Side-chain choices in a minibinder against a tick transposon protein

The target is a transposon protein, or possibly one domain of it, from the tick Haemaphysalis longicornis. Its site spans helices and loops, mixing hydrophobic patches with charged side chains.

Target sequence: MSRRLFPPPHPKLNRAKAVSLRLLQTGTYPCLAVLHEVYPEVYRDDACPSCRQTSTLAHMLWECGSACPKFSKEEWDSLLRSPALDKQILAVRRARDRTGGLDLPVPTWVSRVRDELASSPDPQ

Our starting design is a three-helix minibinder of 76 residues: SKRARRQLYYAKHFAYYAYQKLVDVGNKESDRLFMELIPLFHDFLDSGDYYKFLLELVKIAEKIDKLVEKHKAENQ

Structure prediction before any mutation:
Amino acid sequence: MSRRLFPPPHPKLNRAKAVSLRLLQTGTYPCLAVLHEVYPEVYRDDACPSCRQTSTLAHMLWECGSACPKFSKEEWDSLLRSPALDKQILAVRRARDRTGGLDLPVPTWVSRVRDELASSPDPQ
Amino acid sequence: SKRARRQLYYAKHFAYYAYQKLVDVGNKESDRLFMELIPLFHDFLDSGDYYKFLLELVKIAEKIDKLVEKHKAENQ
Repeated sequence: MSRRLFPPPHPKLNRAKAVSLRLLQTGTYPCLAVLHEVYPEVYRDDACPSCRQTSTLAHMLWECGSACPKFSKEEWDSLLRSPALDKQILAVRRARDRTGGLDLPVPTWVSRVRDELASSPDPQ
Repeated sequence: SKRARRQLYYAKHFAYYAYQKLVDVGNKESDRLFMELIPLFHDFLDSGDYYKFLLELVKIAEKIDKLVEKHKAENQ
């Protein structure tokens, strides 16, 4: 019940697109809202370049009124649940075009995980 | 809340970065670690237990870093 049922990446997708599709299906695909929260010194602004609303993943994919083409949430969800190669390519391309995708630079990570763990209270 | 949003964003980012490292390696071992990470992140989404997520993530992160170093050595 905790996991949405999504089709596997189509066998003809290359590895980068297959991983990108899985990131979209899990909701972990990068966006400025997340990068600004984690790295405010690198990503100083999280505003959508088209409309200046916060660049959450949902905003970039189906909520932005200035996006072209526009997708409804239902159209986006249908795209993401399709096993068809052309639909999966379209989903990955839209995400990369709207957000910058996996090309966004990221600082070192393991020390950040350890620092975050050290600052997090142990639930008792 | 602001704290819950921060935790979600950090968890998303850490999961994304781990996935990206595993994509770059692209072998059977990296595929196994990728499959470990998926349920860990989903368990966090379901439970909200950030401390547990970070504890388990550190272990996977250390395995990923070792795998990345091994991959670099094999490709030199």

All structures and binding effects here are computed, not measured. Each mutant edits the working design, meaning the best binder so far, and replaces it only by outranking it.

How would binding shift if the binder took on Y10M+V23E? Result: It would probably not shift. Met10 loses the tyrosine's contact with target Glu37. Glu23 gains a salt bridge to target Arg15, but gives up a backbone hydrogen bond to it and contact with target Val19. Gains and losses may cancel.

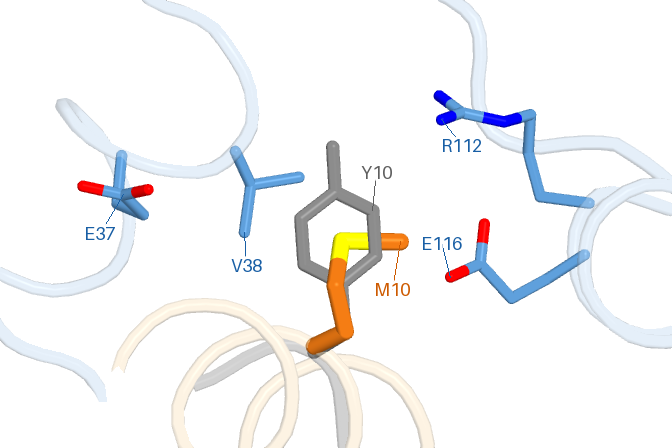
Y10M beside target Glu37, Val38, Arg112 and Glu116, with the old side chain gray, the new one orange and target residues blue. Dashes in these pictures mark polar contacts in a single prediction; only those that persist from model to model count as bonds in the text.

If we make K12Y, do we lose affinity? Result: Yes, predicted affinity falls. Binder Lys12 only grazes target Gly27, Thr28 and Val34, and the mutant cannot be placed reliably on the target. Perhaps a rigid ring crowds a space that accommodates flexible lysine.

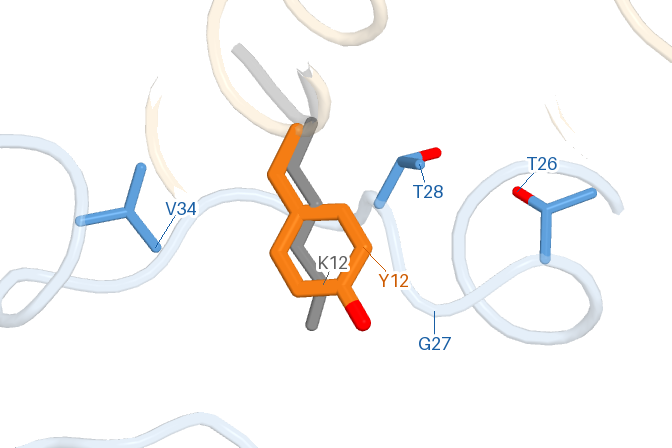
K12Y near target Gly27, Thr28 and Val34.

Does Q20F+D31K represent an improvement in binding? Result: No, a large predicted regression. Neither Gln20 nor Asp31 of the binder holds a steady contact beforehand, and the mutant's placement is uncertain, so contacts offer no explanation. Added bulk, reversed charge or both could be responsible.

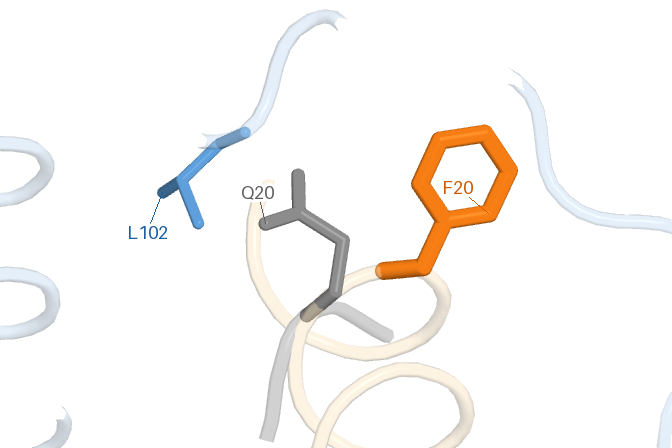
Q20F near target Leu102, with the mutant laid onto the earlier design's pose.

Would F14Y+Y19M make binding worse or better? Result: Better, by prediction, and both edits carry forward. On the first helix, Tyr14 keeps the phenylalanine's contact with target Val113 and adds a hydrogen bond to target Glu116, plausibly through its new hydroxyl. Met19 stays against target Leu23 but leaves Thr28. Binder Tyr10 also gains a hydrogen bond to target Arg112. We cannot credit either edit alone.

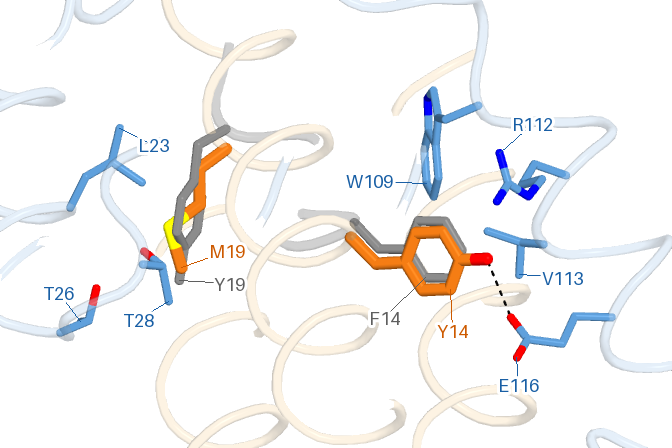
F14Y+Y19M with target Leu23, Thr28, Val113 and Glu116.

What would happen to binding with G26D? Result: It would probably strengthen greatly, so the edit joins the working design. Gly26, in a binder loop, only brushes target Arg15, whereas Asp26 rests against it and forms a salt bridge. Binder Glu23 reached the same arginine in a mutant with no net gain, so the placement of the charge seems to matter.

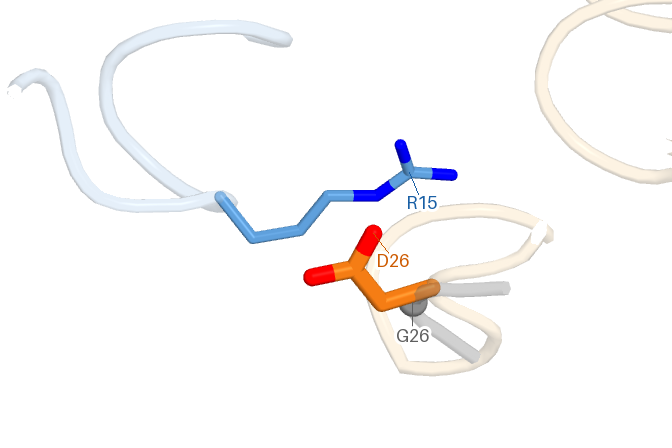
G26D beside target Arg15.

If we make A61P, does it cost affinity? Result: Yes, computed affinity falls sharply. Binder Ala61 has no lasting contact, while Pro61 meets target Trp109. Elsewhere, binder Val23 loses its backbone hydrogen bond to target Arg15. Proline lacks the amide hydrogen that helices rely on, so it may distort the third helix.

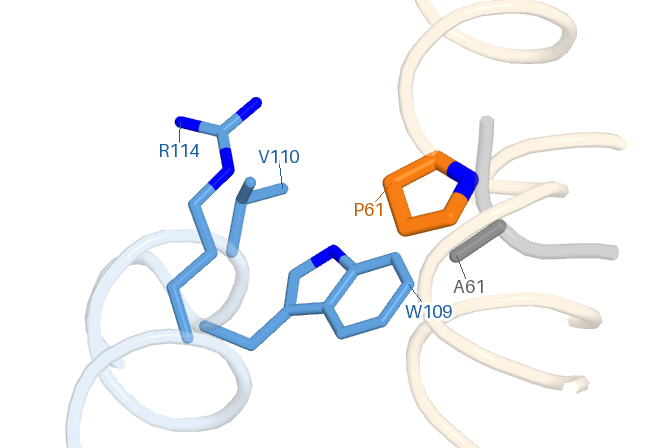
A61P near target Trp109, Val110 and Arg114.

Is the Y51K mutant an improvement? Result: No; modelled binding is neither better nor worse. Tyr51, on the third helix, lies against target Leu117, Ser120, Asp122 and Pro123, while lysine merely skims the first two. A broad contact can apparently contribute little.

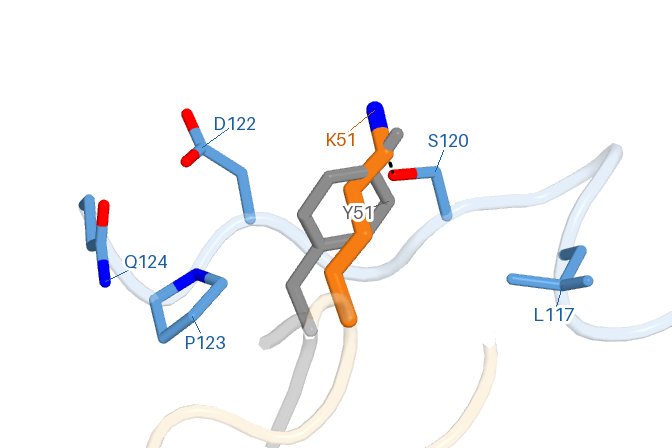
Y51K with target Leu117, Ser120, Asp122 and Pro123.

Hypothetically, would Y10A+H13Y make this binder worse or better? Result: Worse, as modelled. Ala10 surrenders most of the packing against target Glu37 and Val38. Tyr13 reaches target Leu35 and bonds to the Pro107 backbone, but loses histidine's hydrogen bond to target Tyr39. Either loss could outweigh the new contacts.

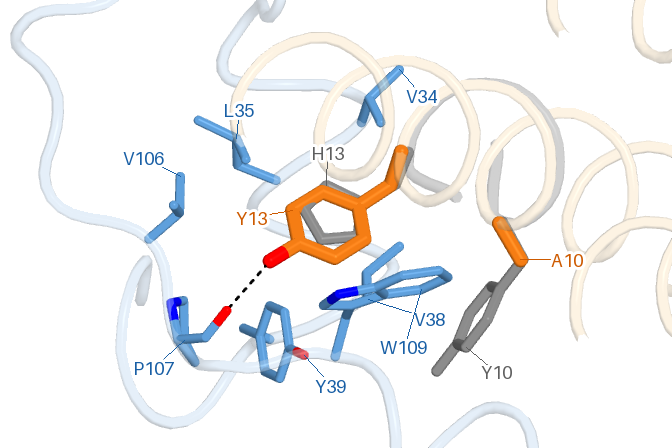
Y10A+H13Y among target Leu35, Val38, Tyr39 and Pro107.

How would binding respond to M35D+Y50R? Result: It would likely weaken. On the second helix, Asp35 turns a faint contact with target Arg22 into a salt bridge. On the third, Arg50 loses the tyrosine's packing and hydrogen bond with target Glu116. The binder shifts, and its Tyr14 also stops bonding to that glutamate. Disruption around Glu116 is a plausible cause, though the edits are not separated.

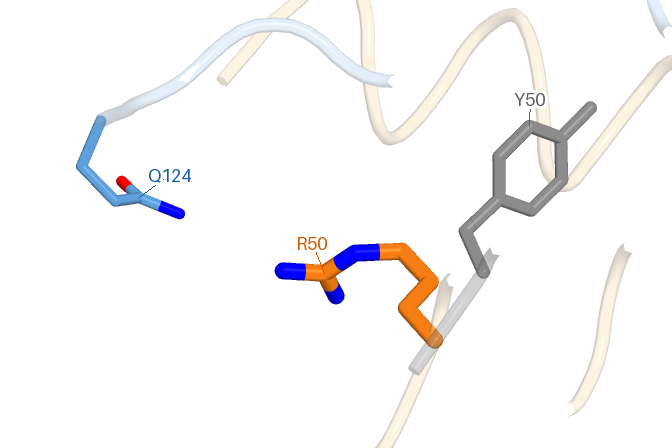
Y50R near target Gln124, with the old binder laid onto the new pose.

Do we lose affinity with Y17H? Result: No, predicted affinity is kept. Like the tyrosine, His17 on the first helix sits against target Val106 and Trp109, suggesting that a smaller ring suffices.

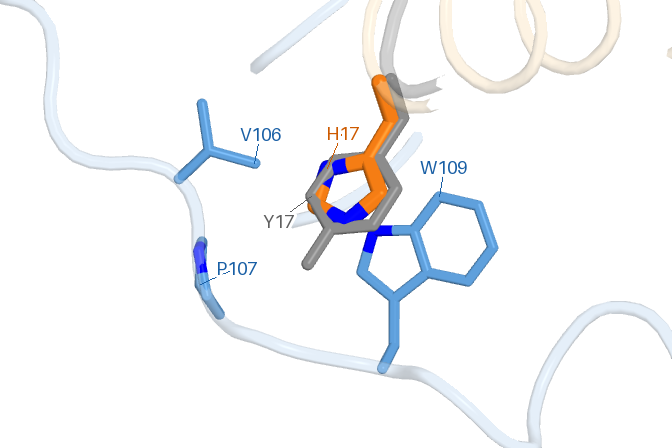
Y17H beside target Val106, Pro107 and Trp109.

Does A15I+A18F improve binding? Result: Yes, a predicted improvement, and we keep both edits. These first-helix alanines offer little or no contact, whereas Ile15 settles against target Thr28 and Phe18 against target Val113. Binder Lys12 also gains contact with Thr28 as binder Tyr16 loses it. Larger hydrophobic side chains probably fill spare room, though each one's share is unknown.

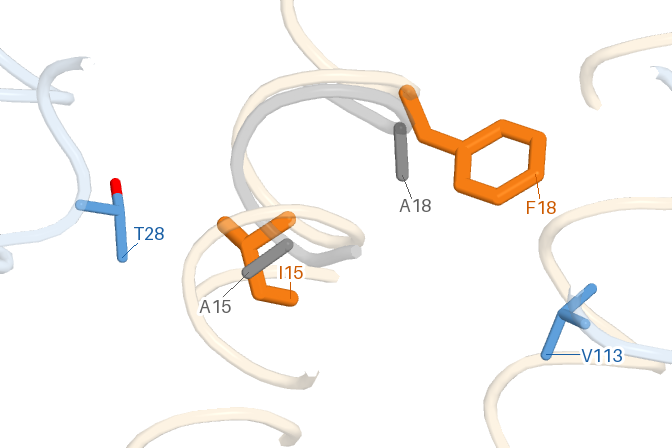
A15I+A18F with target Thr28 and Val113.

Would R5A+L54F leave binding worse or better? Result: Neither, by computation. Ala5 drops a salt bridge to target Glu37, while Phe54, on the third helix, trades target Leu117 for Trp109. New aromatic packing may offset the lost polar contact, or both may matter little.

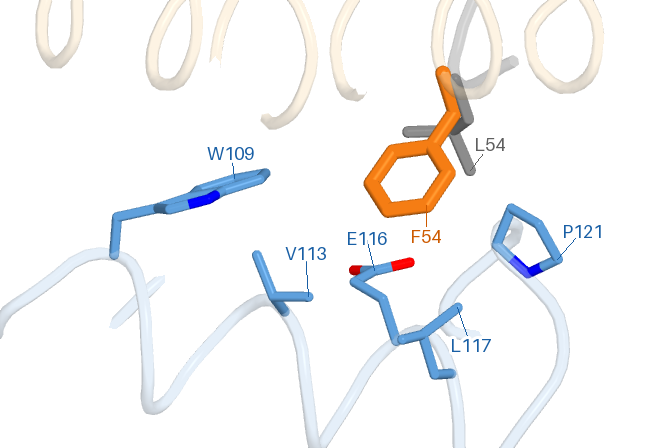
L54F among target Trp109, Glu116 and Leu117.

How would binding shift with Y10F? Result: It would probably stay level. Phe10 still lies against target Glu37 and Val38 but lacks the hydrogen bond to target Arg112, so this hydroxyl appears dispensable.

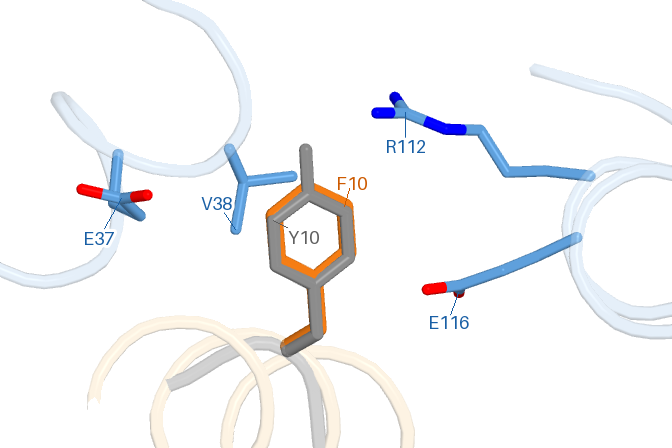
Y10F beside target Glu37, Val38 and Arg112.

If we make Y10H+M35D, does affinity suffer? Result: No, it is expected to hold. Of the tyrosine's partners, His10 retains only target Val38, and Asp35 forms no lasting bridge to target Arg22 this time. Its tolerance here hints that Y50R was the costly half of M35D+Y50R.

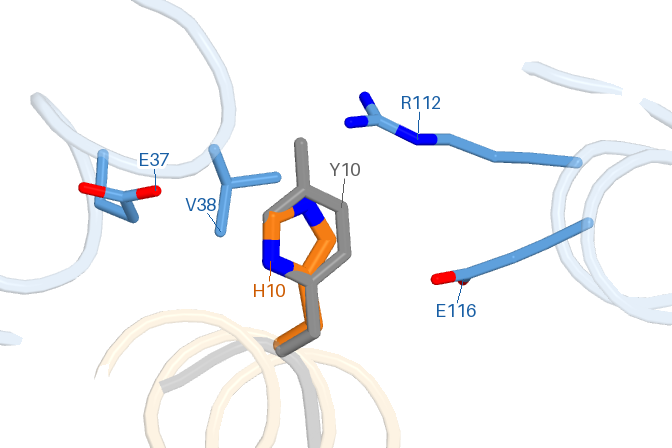
Y10H near target Glu37, Val38 and Arg112.

Does R5K+Y16F represent an improvement? Result: No; predicted binding is about the same. Lys5 keeps the charge but loses the salt bridge to target Glu37. Phe16 preserves the contacts with target Leu23, Pro30, Leu102 and Val106, a hydrophobic patch that seems to have little use for a hydroxyl.

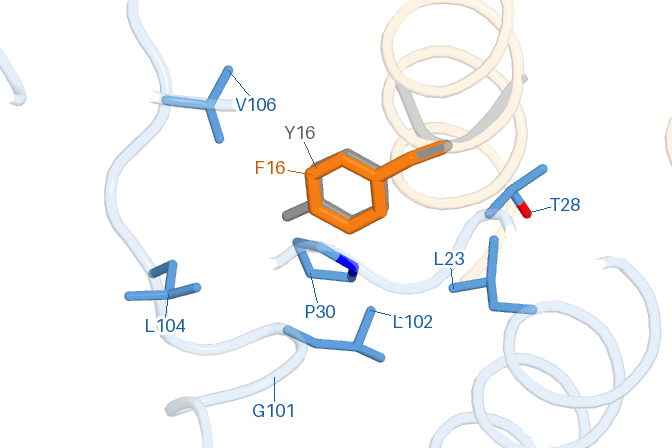
Y16F among target Leu23, Pro30, Leu102 and Val106.

Hypothetically, would Y10M+Y51K bind worse or better? Result: Neither, according to the prediction. Of the two tyrosines' contacts, Met10 keeps only target Val38 and Lys51 only target Leu117. As in the earlier mutants carrying these edits, neither ring looks essential.

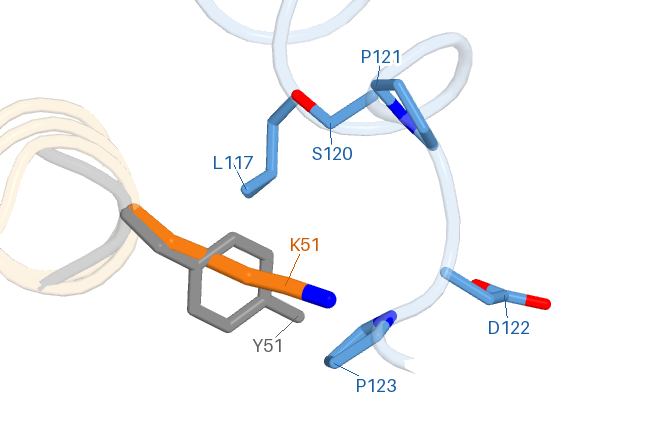
Y51K near target Leu117, Pro121, Asp122 and Pro123.

How would binding change if the binder took on R5H+D43Q? Result: It would probably not change. His5 reduces the salt bridge with target Glu37 to a glancing touch, again suggesting that the bridge adds little. Position 43, on the second helix, has no regular partner in either form.

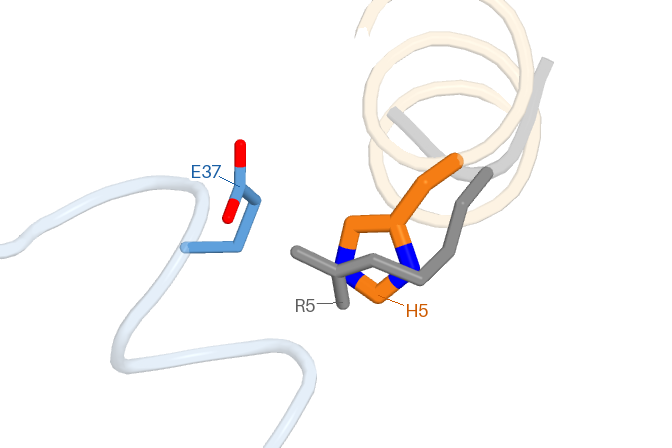
R5H beside target Glu37.

If we make Y10M+H13M, do we lose affinity? Result: Yes, modelled affinity falls. Met10 touches target Val38 and Arg112 without the tyrosine's hydrogen bond. Met13 contacts target Val34, Leu35, Val38 and Trp109 but loses the bond to Tyr39. Because Y10M is tolerated in other mutants, and both replacements of binder His13 lose this bond, position 13 is the likelier cause.

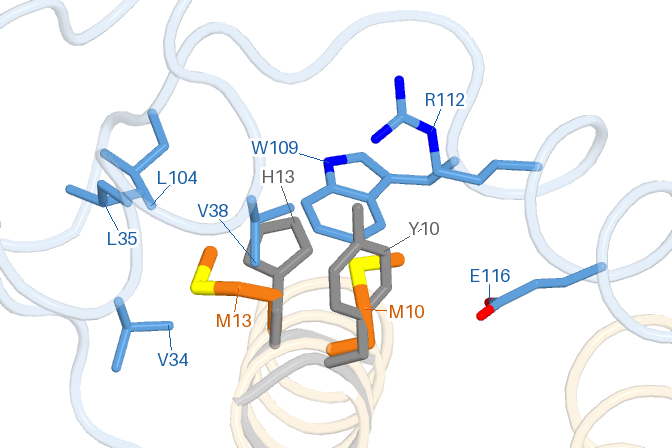
Y10M+H13M among target Leu35, Val38, Trp109 and Arg112.

The best design of the series therefore carries F14Y+A15I+A18F+Y19M+G26D. It is predicted to bind far better than the start, with a confidently modelled interface.

Its sequence: SKRARRQLYYAKHYIYYFMQKLVDVDNKESDRLFMELIPLFHDFLDSGDYYKFLLELVKIAEKIDKLVEKHKAENQ

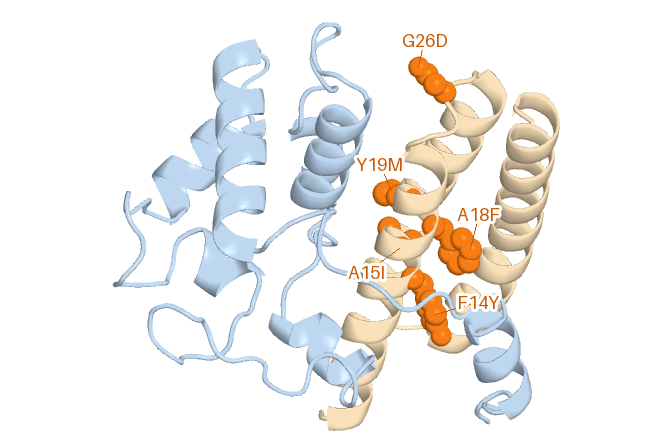
The whole final complex, with the target pale blue, the binder pale orange and side chains that differ from the start as orange spheres.

So what does this target want? The predictions most clearly favor aspartate at binder position 26, facing target Arg15, which binder Asp31 also bridges in the best design. Along the first helix they favor His13 bonding to target Tyr39 and two pairs, each judged only together: Tyr14 and Met19, meeting target Glu116 and Leu23, and hydrophobic Ile15 and Phe18, covering target Thr28 and Val113. On the third helix, they support keeping Tyr50 against target Glu116. Binder positions 16 and 17 sit on hydrophobic surface and accept the alternative rings tried, while 5, 10 and 51 are forgiving despite their contacts.

The predictions disfavor proline within the third helix, tyrosine at binder position 12, and Q20F+D31K, which may crowd target Leu102 or set a positive charge near target Arg15. They also argue against trading the hydrogen bonds to target Tyr39 and Glu116 for contacts elsewhere.